Our starting design is a nanobody of 114 residues, and its target is a DnaD domain protein from Planococcaceae. How it sits is uncertain, because the modelling finds no convincing placement for it. Every structure and binding outcome here is a computer prediction, with no measurement behind it.

Here is the target: MTDKEIMEYLSSFTPETLLIEKNKGFAIRDIDFELIEELREKKLTDEIIKIILYYVLQRACGLRFDAIRDMAEKCVQRKISTRQEAFYLTVEEDFRWRSKREKVNACRCY

And here is the starting binder: QVQLVESGGGLVQAGGSLRLSCAASGSISKSATRGWYRQAPGKQRELVAAILPSGNINYADSVKGRFTLSRDNAKNTVYLQMNSLKPEDTAVYYCNVIDRRQYWGQGTQVTVSS

Predicted starting complex, target first:
């Protein structure tokens, strides 16, 4: 999917409903709602939160809280405030992930 | 704040039908997930049917072909049509809405006698 297609896709969700959609309609855990509220407390907009969640779900086996928190902290440190800025961060992180992954075996959820 | 009111539960003989309704009051996002869960005594609450944010409907395998989830957006209401009821469908049925928060109804008892 292109950047434009991803942003349009995400526009139809809240952070919570994005997780529900990816969980095939099953209710998510209380800790998942708590994580989203934690990100809002860092003053991240729902648009930025959705991009972080989407990126991690596309790269990891499941909803990795450590990866989400790491991305969120980078957004805060860089004062990222728009969807475009958050998306550029994901592109930058994907490049690093790709370099790192070339030296590591198969990705596993632990 | 969202309030959910369930109705339509009761006692029915095996093979019979019931229609559950869940009317929502308050503001709900167009992308909210709406559906039904059930919990039998001593068992975990399980998904019965949900309308996903995408508009797709997911049913538990145990109810596929027998239950139909639908909605009336004008009335802000979802319906669960339950046909060919079996004793193992006996449970408290809960309406569920997931948006920015997760909301549950009070539950409505469905009892299916043989």
């Amino acid at each position: 999917m292109t950047d434009k297609e991803i942003m349009e896709y995400l526009s139809s969700f809240t952070p919570e409903t994005l997780l529900i959609e990816k969980n095939k309609g099953f209710a998510i855990r209380d800790i998942d709602f708590e994580l989203i509220e934690e990100l809002r407390e860092k003053k991240l907009t729902d648009e930025i939160i959705k991009i972080i969640l989407y990126y991690v779900l596309q790269r990891a086996c499941g909803l990795r809280f450590d990866a989400i928190r790491d991305m969120a902290e980078k957004c805060v440190q860089r004062k990222i405030s728009t969807r475009q800025e958050a998306f550029y961060l994901t592109v930058e992180e994907d490049f690093r992930w790709r370099s790192k992954r070339e030296k590591v075996n198969a990705c596993r959820c632990y | 704040q969202v309030q959910l009111v369930e109705s339509g539960g009761g006692l029915v003989q095996a093979g019979g039908s019931l229609r559950l309704s869940c009317a929502a009051s308050g503001s709900i996002s167009k992308s909210a997930t709406r559906g039904w869960y059930r919990q039998a005594p001593g068992k975990q609450r399980e998904l019965v049917a949900a309308i996903l944010p995408s508009g797709n409907i997911n049913y538990a395998d145990s109810v596929k072909g027998r239950f139909t989830l639908s909605r009336d957006n004008a009335k802000n209401t979802v319906y669960l049509q339950m046909n060919s009821l079996k004793p193992e469908d006996t449970a408290v049925y809960y309406c569920n809405v997931i948006d920015r928060r997760q909301y549950w109804g009070q539950g409505t008892q469905v009892t299916v006698s043989s």

We number each chain sequentially, without an antibody numbering scheme, and call the binder's variable loops CDR1, CDR2 and CDR3. Each candidate is built from, and compared with, the best design so far, which we call the reference.

## Positions 58, 98 and 101

We begin with N to D at position 58 in CDR2, plus I to Y at 98 and R to H at 101 in CDR3. The old residues have no contacts we can trust. This candidate is predicted to bind less tightly than the reference. Its placement is uncertain too, so the structure offers no explanation.

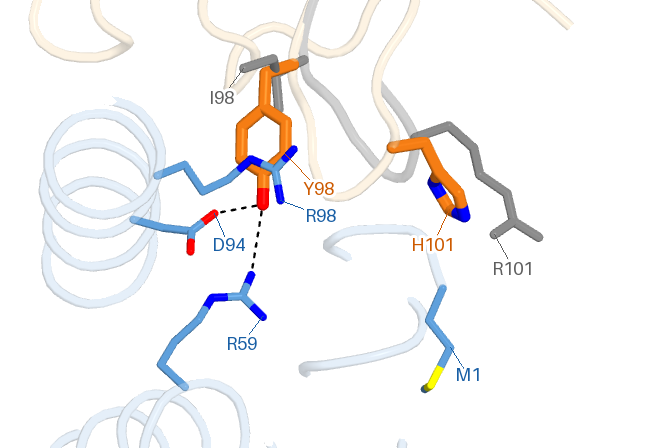
I to Y at 98 and R to H at 101, with the old binder laid onto the new pose, old side chains gray, new ones orange, and target M1, R59, D94 and R98 blue. These views use one predicted model apiece and draw its polar contacts as dashes; some don't hold up in repeat predictions, and the text doesn't count them.

## Position 29

Next comes S to D at position 29 in CDR1, where serine has no established partner. With aspartate in place, predicted binding is about the same. The added negative charge leaves the placement unresolved, and we keep the starting design.

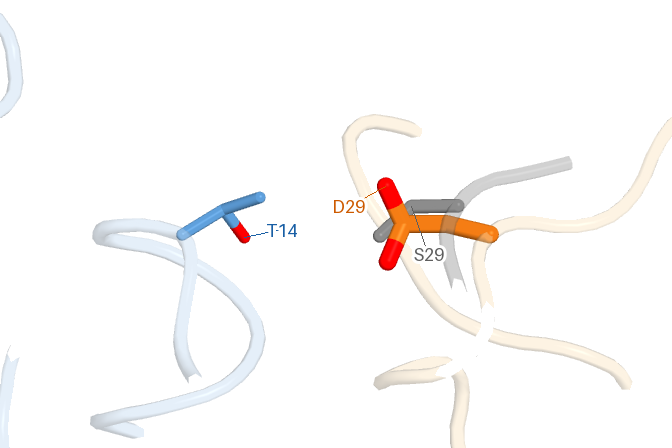
S to D at 29, with target T14.

## Positions 33, 54 and 98

Now each loop changes: T to M at position 33, S to N at 54 and I to F at 98, again without reliable earlier contacts. Computed binding is judged equivalent, so the reference stays. A pose does emerge, with M33 against target E16, F98 against target F33 and E37, and N54 lacking a stable partner. Plausible contacts alone evidently don't guarantee a gain.

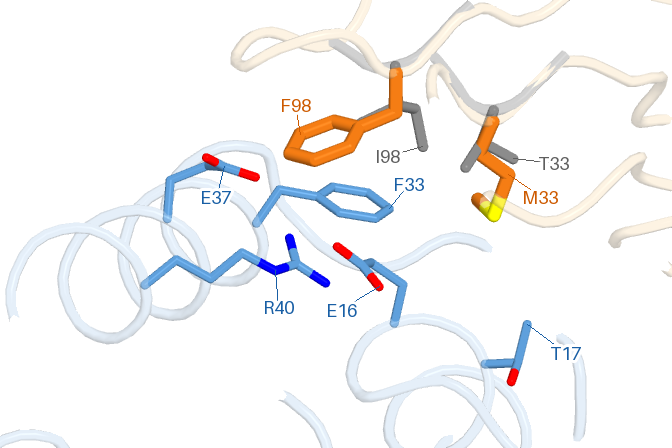
I to F at 98 and T to M at 33, with the old binder laid onto the new pose beside target E16, F33 and E37.

## Positions 30, 98 and 99

From the same unplaced start, we take K to S at position 30, I to V at 98 and D to T at 99. The prediction is an improvement, and all three changes carry forward.

In CDR3, V98 nestles against the target's helical residues T17, I20 and F33, while the T99 backbone hydrogen-bonds to target T14. S30 has no consistent contact. A compact hydrophobic side chain plausibly suits that largely nonpolar patch, though this candidate can't apportion the credit.

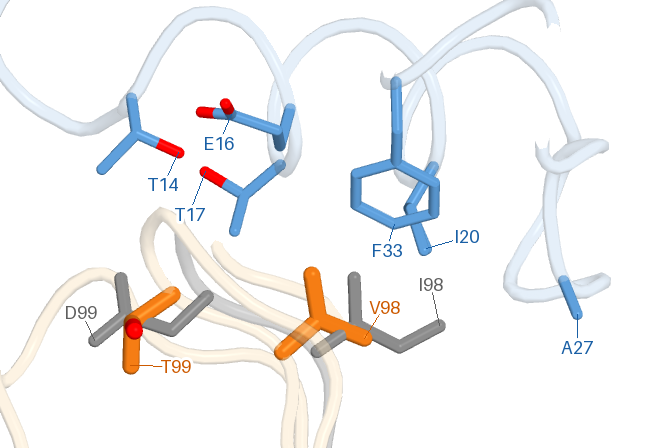
I to V at 98 and D to T at 99, with target T14, T17, I20 and F33.

## Positions 33, 52 and 102

Here we have T to V at position 33, L to Y at 52 and Q to Y at 102. In the reference, T33 touches target I20, L52 in CDR2 meets target E21 and K24, and Q102 rests on target F33. This candidate is expected to bind less tightly. It loses its defined pose, perhaps because one or both tyrosines crowd the interface.

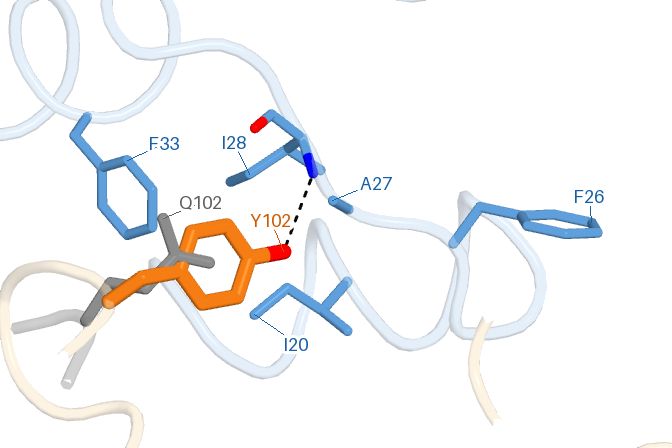
Q to Y at 102, with target I20, F26, A27 and F33.

## Position 100

Consider R to K at position 100 in CDR3. Arginine lies against target T14 and R40 and forms a salt bridge with target D46, although R40 shares its positive charge. With lysine in place, modelled binding is about the same, and we keep arginine.

The binder shifts, and K100 contacts target E16, without the salt bridge and still near R40. Contacts rearrange elsewhere, with framework Y37 now against target F26, which may compensate.

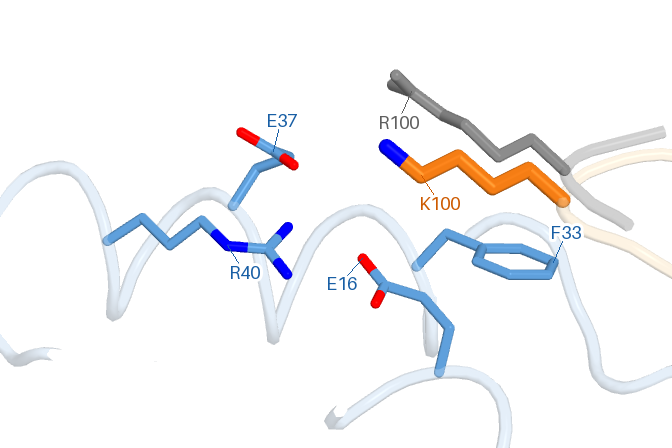
R to K at 100, with the old binder laid onto the new pose beside target E16, E37 and R40.

## Positions 32, 99 and 102

This candidate combines A to Y at position 32, T to N at 99 and Q to E at 102. The old residues respectively graze target T17, bond through the backbone to target T14, and lean on target F33. Its computed binding is judged worse. No clear pose survives; extra bulk at 32 or charge beside an aromatic ring could be responsible, as could losing threonine.

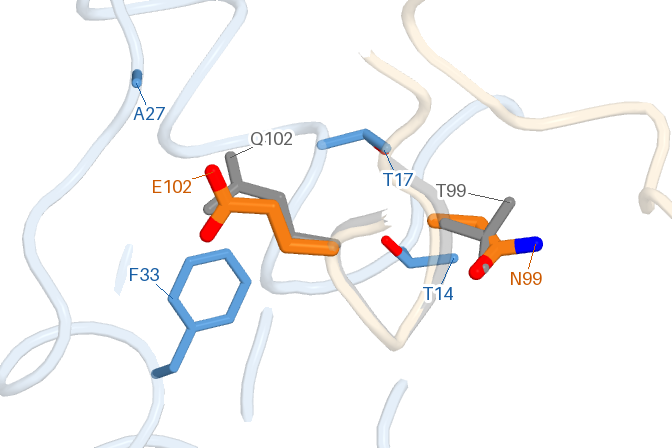
T to N at 99 and Q to E at 102, with target T14, T17 and F33.

## Position 53

Now take P to S at position 53 in CDR2, where proline sits against target F13, T17 and E21. The prediction is essentially unchanged, so proline stays.

Serine retains the F13 contact, hydrogen-bonds to T17 and bonds through its backbone to E21, while framework L47 loses target G25. New hydrogen bonds replace bonds to water, which may be why they bring no net benefit.

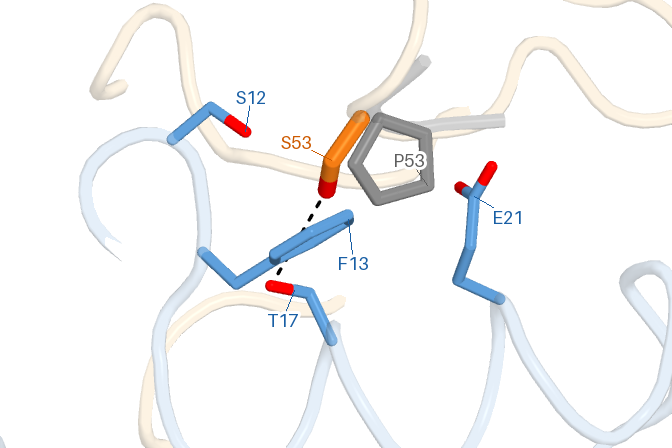
P to S at 53, with target F13, T17 and E21.

## Position 54

Next door is S to N at position 54. Serine hydrogen-bonds to target E21 through both side chain and backbone. This candidate is predicted to bind about as tightly as the reference, which we retain.

Asparagine trades those bonds for contact with target F13. Among other rearrangements, binder R100 gains a salt bridge to target E37 and binder N58 loses its bond to target K24. Gains and losses may simply cancel.

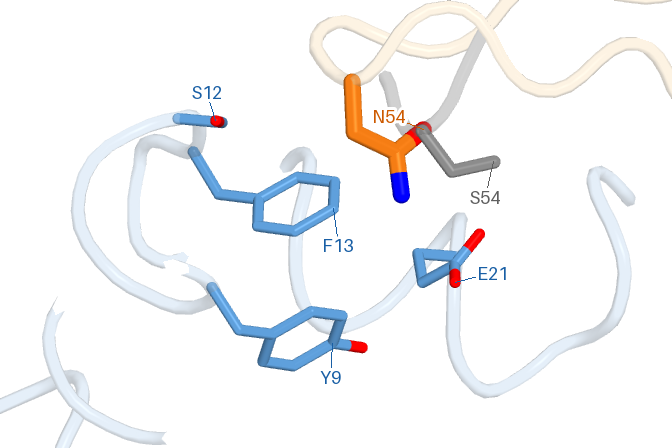
S to N at 54, with target Y9, F13 and E21.

## Positions 52, 98 and 99

We turn to L to V at position 52, V to A at 98 and T to R at 99. L52 touches target E21 and K24, V98 covers target T17, I20 and F33, and T99 bonds to target T14. With these changes, predicted binding is weaker. The placement becomes unreliable; the smaller side chains may leave gaps, and arginine may be hard to accommodate.

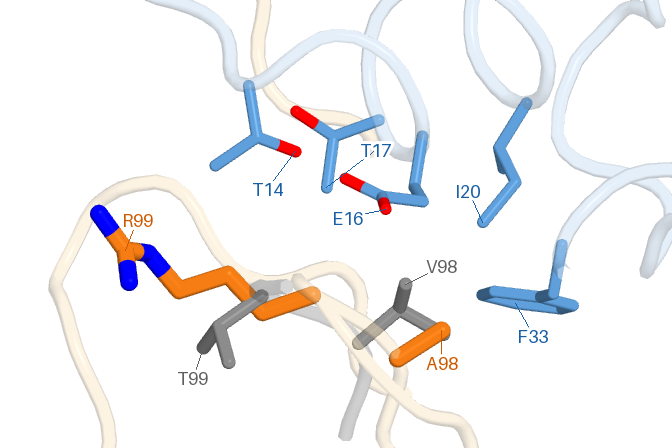
V to A at 98 and T to R at 99, with target T14, T17, I20 and F33.

## Positions 31, 53 and 54

Here the changes are S to F at position 31, P to L at 53 and S to K at 54. S31 touches target F13 and bonds through its backbone to target T17. P53 contacts both, and shares target E21 with S54. Modelled binding comes out worse. Without a dependable pose, we can only suspect that the larger side chains overfill this region.

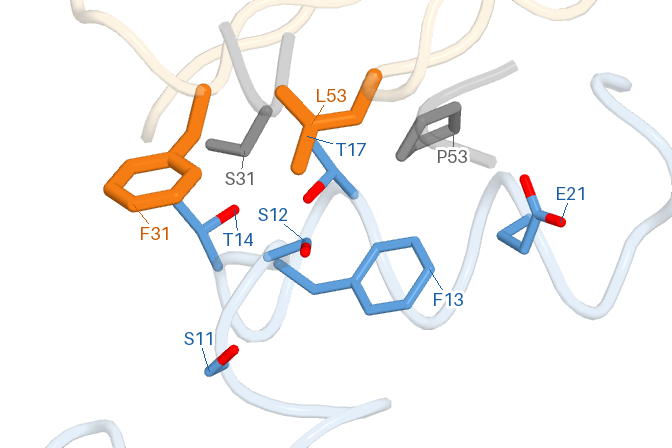
P to L at 53 and S to F at 31, with target F13, T17 and E21.

## Positions 31, 52 and 102

Next are S to I at position 31, L to Y at 52 and Q to E at 102. Their existing target partners are F13 and T17, E21 and K24, and F33, respectively. The prediction is a large step backward, with no settled pose. Each position has also featured in another losing combination, but none has changed alone, so the cause remains open.

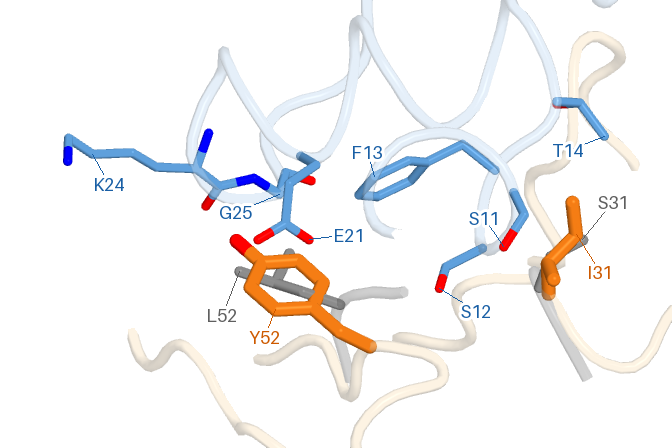
S to I at 31 and L to Y at 52, with the candidate laid onto the earlier pose beside target F13, E21 and K24.

## Position 33

We revisit T to V at position 33, now alone. This CDR1 threonine rests against target I20. The candidate is predicted to bind far more tightly, and becomes the reference.

V33 touches both T17 and I20 on the target, although some contacts elsewhere disappear, including those from binder Y37 and L47 to target G25. Valine keeps threonine's shape but swaps its hydroxyl for a methyl, probably a better match beside isoleucine. Its earlier loss alongside two tyrosines shows how a combination can hide a useful change.

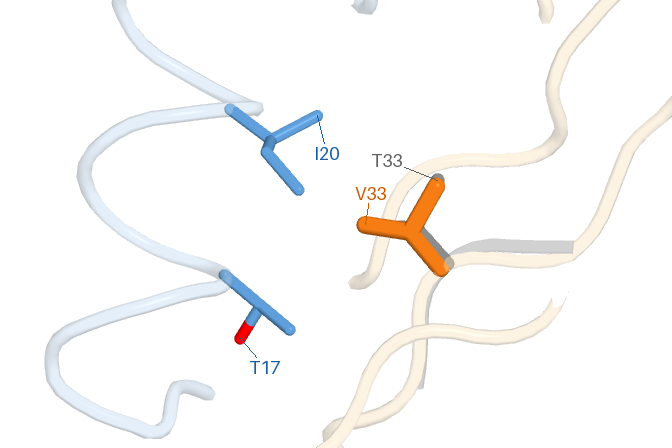
T to V at 33, with target T17 and I20.

## Positions 32, 52 and 56

On this reference come A to N at position 32, L to Y at 52 and N to R at 56. A32 just brushes target T17, L52 now meets target E21 and G25, and N56 has no regular partner. Computed binding is judged far worse. The pose is unresolved; tyrosine at 52 is a recurring suspect, though its effect isn't isolated.

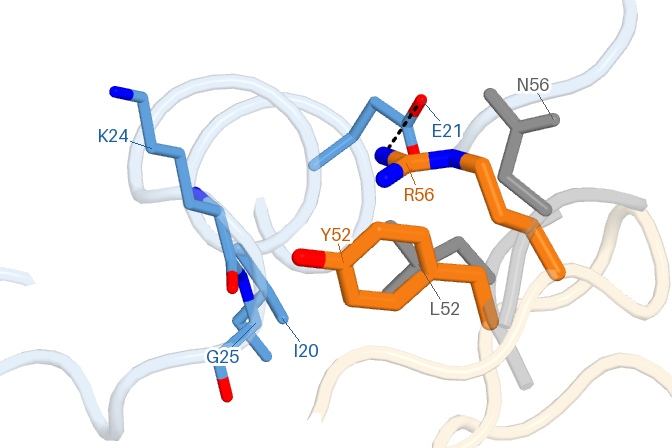
L to Y at 52 and N to R at 56, with target E21, K24 and G25.

## Position 99

T to D at position 99 restores the starting residue, where threonine's backbone bonds to target T14. With aspartate back, expected binding is far weaker.

That bond survives, but binder S31 loses its contacts with target F13 and T17, even as CDR2 gains some packing. Aspartate's charge may be costly to shield from water, or threonine's branched shape may help position the loops. A side chain can matter even when the visible contact uses only backbone.

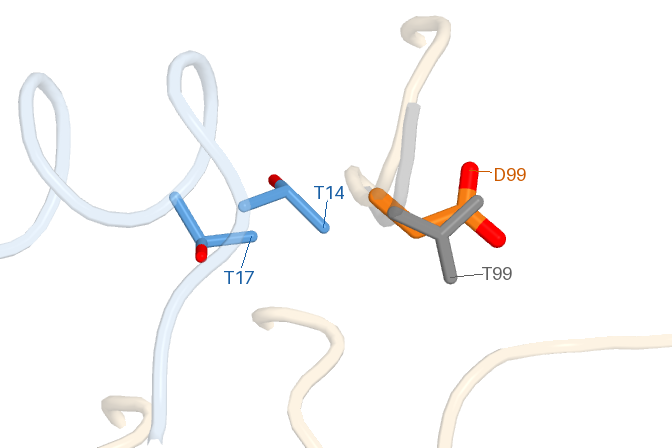
T to D at 99, with target T14 and T17.

## Positions 32, 34 and 52

Now we combine A to N at position 32, R to M at 34 and L to Y at 52. A32 grazes target T17, R34 has no stable contact, and L52 lies against target E21 and G25. This candidate is predicted to bind much less tightly.

The binder moves: Y52 meets target T17, neither N32 nor M34 engages steadily, and S31 loses target S12, F13 and T17. New framework contacts with target G25 and F26 apparently can't make up for displacing CDR1.

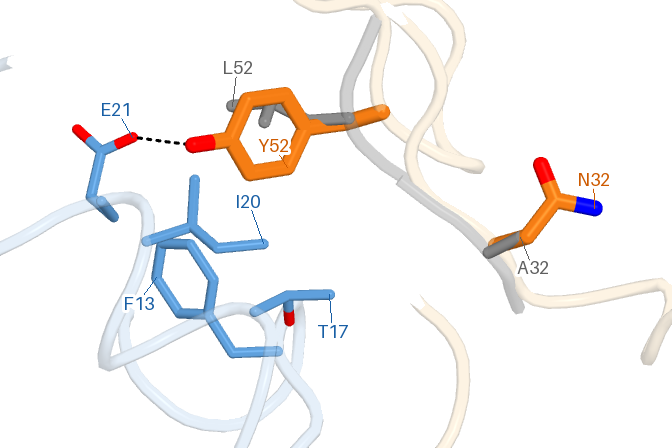
L to Y at 52 and A to N at 32, with the old binder laid onto the new pose beside target F13, T17 and E21.

## Position 50

A to G at position 50 removes a CDR2 methyl group from a residue that only skims target G25. With glycine in place, modelled binding is far weaker.

G50 has no lasting contact, and binder S54 loses its backbone bond to target E21. These differences hardly explain so large a drop. Glycine may loosen the base of the loop.

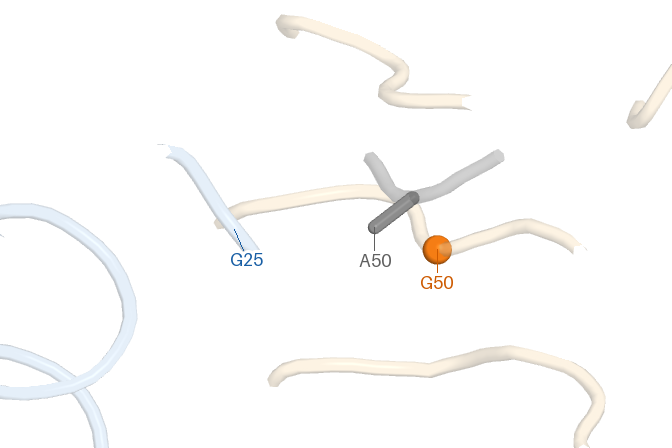
A to G at 50, with target G25.

## Positions 31, 32 and 52

This candidate carries S to I at position 31, A to N at 32 and L to Y at 52. S31 engages target S12, F13 and T17, A32 brushes T17, and L52 touches target E21 and G25. Its computed binding is judged much worse.

In the shifted pose, I31 has no steady partner, N32 makes only glancing contacts, and Y52 again lands on target T17. Isoleucine can't reproduce serine's side-chain hydrogen bond to the S12 backbone, which may compound a poor tyrosine fit.

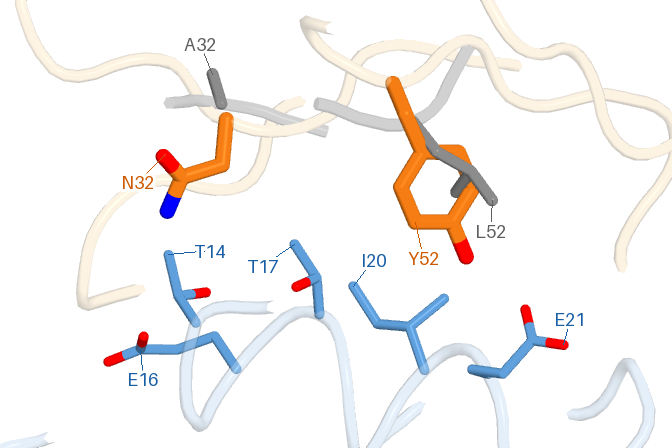
L to Y at 52 and A to N at 32, with the old binder laid onto the new pose beside target T14, E16, T17 and E21.

## Positions 30, 52 and 100

Now consider S to A at position 30, L to H at 52 and R to Q at 100. S30 grazes target S12, and L52 meets target E21 and G25. R100 touches target T14 and pairs with target D46 while pressing against the target's positive R40. The prediction is an improvement, and we keep all three changes.

A30 still only grazes S12, H52 lies against target I20 and E21, and binder Y37 and L47 regain target G25. Q100 touches target T14, E16 and R40 and hydrogen-bonds to D46. Neutral glutamine plausibly relieves repulsion while retaining that partner, and histidine may fit where the larger tyrosine doesn't, but their contributions aren't separated.

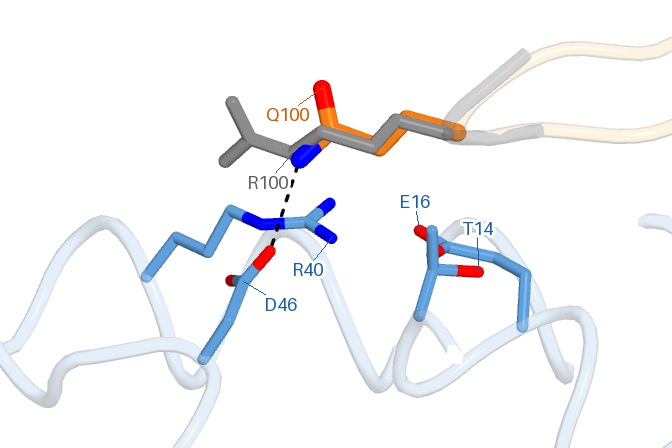
R to Q at 100, with target T14, E16, R40 and D46.

## The resulting design

That candidate is the overall best, predicted to bind far better than the start, with moderate confidence in its modelled interface. It carries A30, V33, H52, V98, T99 and Q100.

Its sequence is: QVQLVESGGGLVQAGGSLRLSCAASGSISASAVRGWYRQAPGKQRELVAAIHPSGNINYADSVKGRFTLSRDNAKNTVYLQMNSLKPEDTAVYYCNVVTQRQYWGQGTQVTVSS

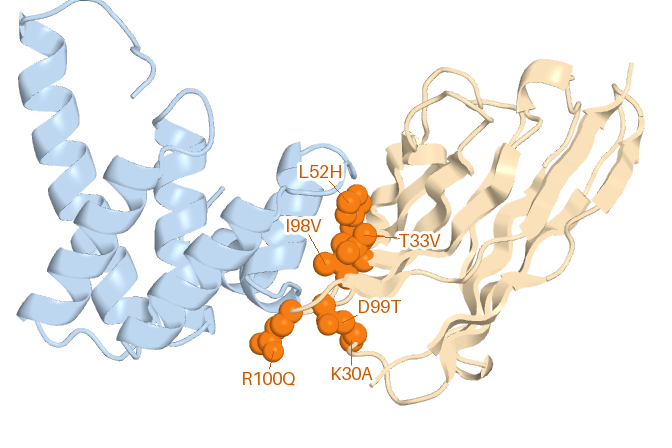
The whole final complex, with the target pale blue, the binder pale orange and side chains that differ from the start as orange spheres.

So what does this target want? The predictions favor compact hydrophobic side chains over its T17, I20 and F33 patch, supplied by binder V33 and V98, with the clearest evidence for V33. They favor threonine at 99, bonding through its backbone to target T14. Less directly, they favor a neutral hydrogen-bonding residue at 100 between target R40 and D46, and histidine or leucine at 52 beside target E21.

Around that center, the binder's small, polar S31 holds target S12, F13 and T17, while binder Y37, L47 and N58 hold the target loop from K24 to A27. Binder P53 and S54 add contacts, but individually tolerate serine and asparagine, respectively.

The predictions argue directly against aspartate at 99 and glycine at 50. They also disfavor every combination tried with tyrosine at 52, a larger residue at 31 or 32, or a replacement for Q102, although none of those changes is tested alone.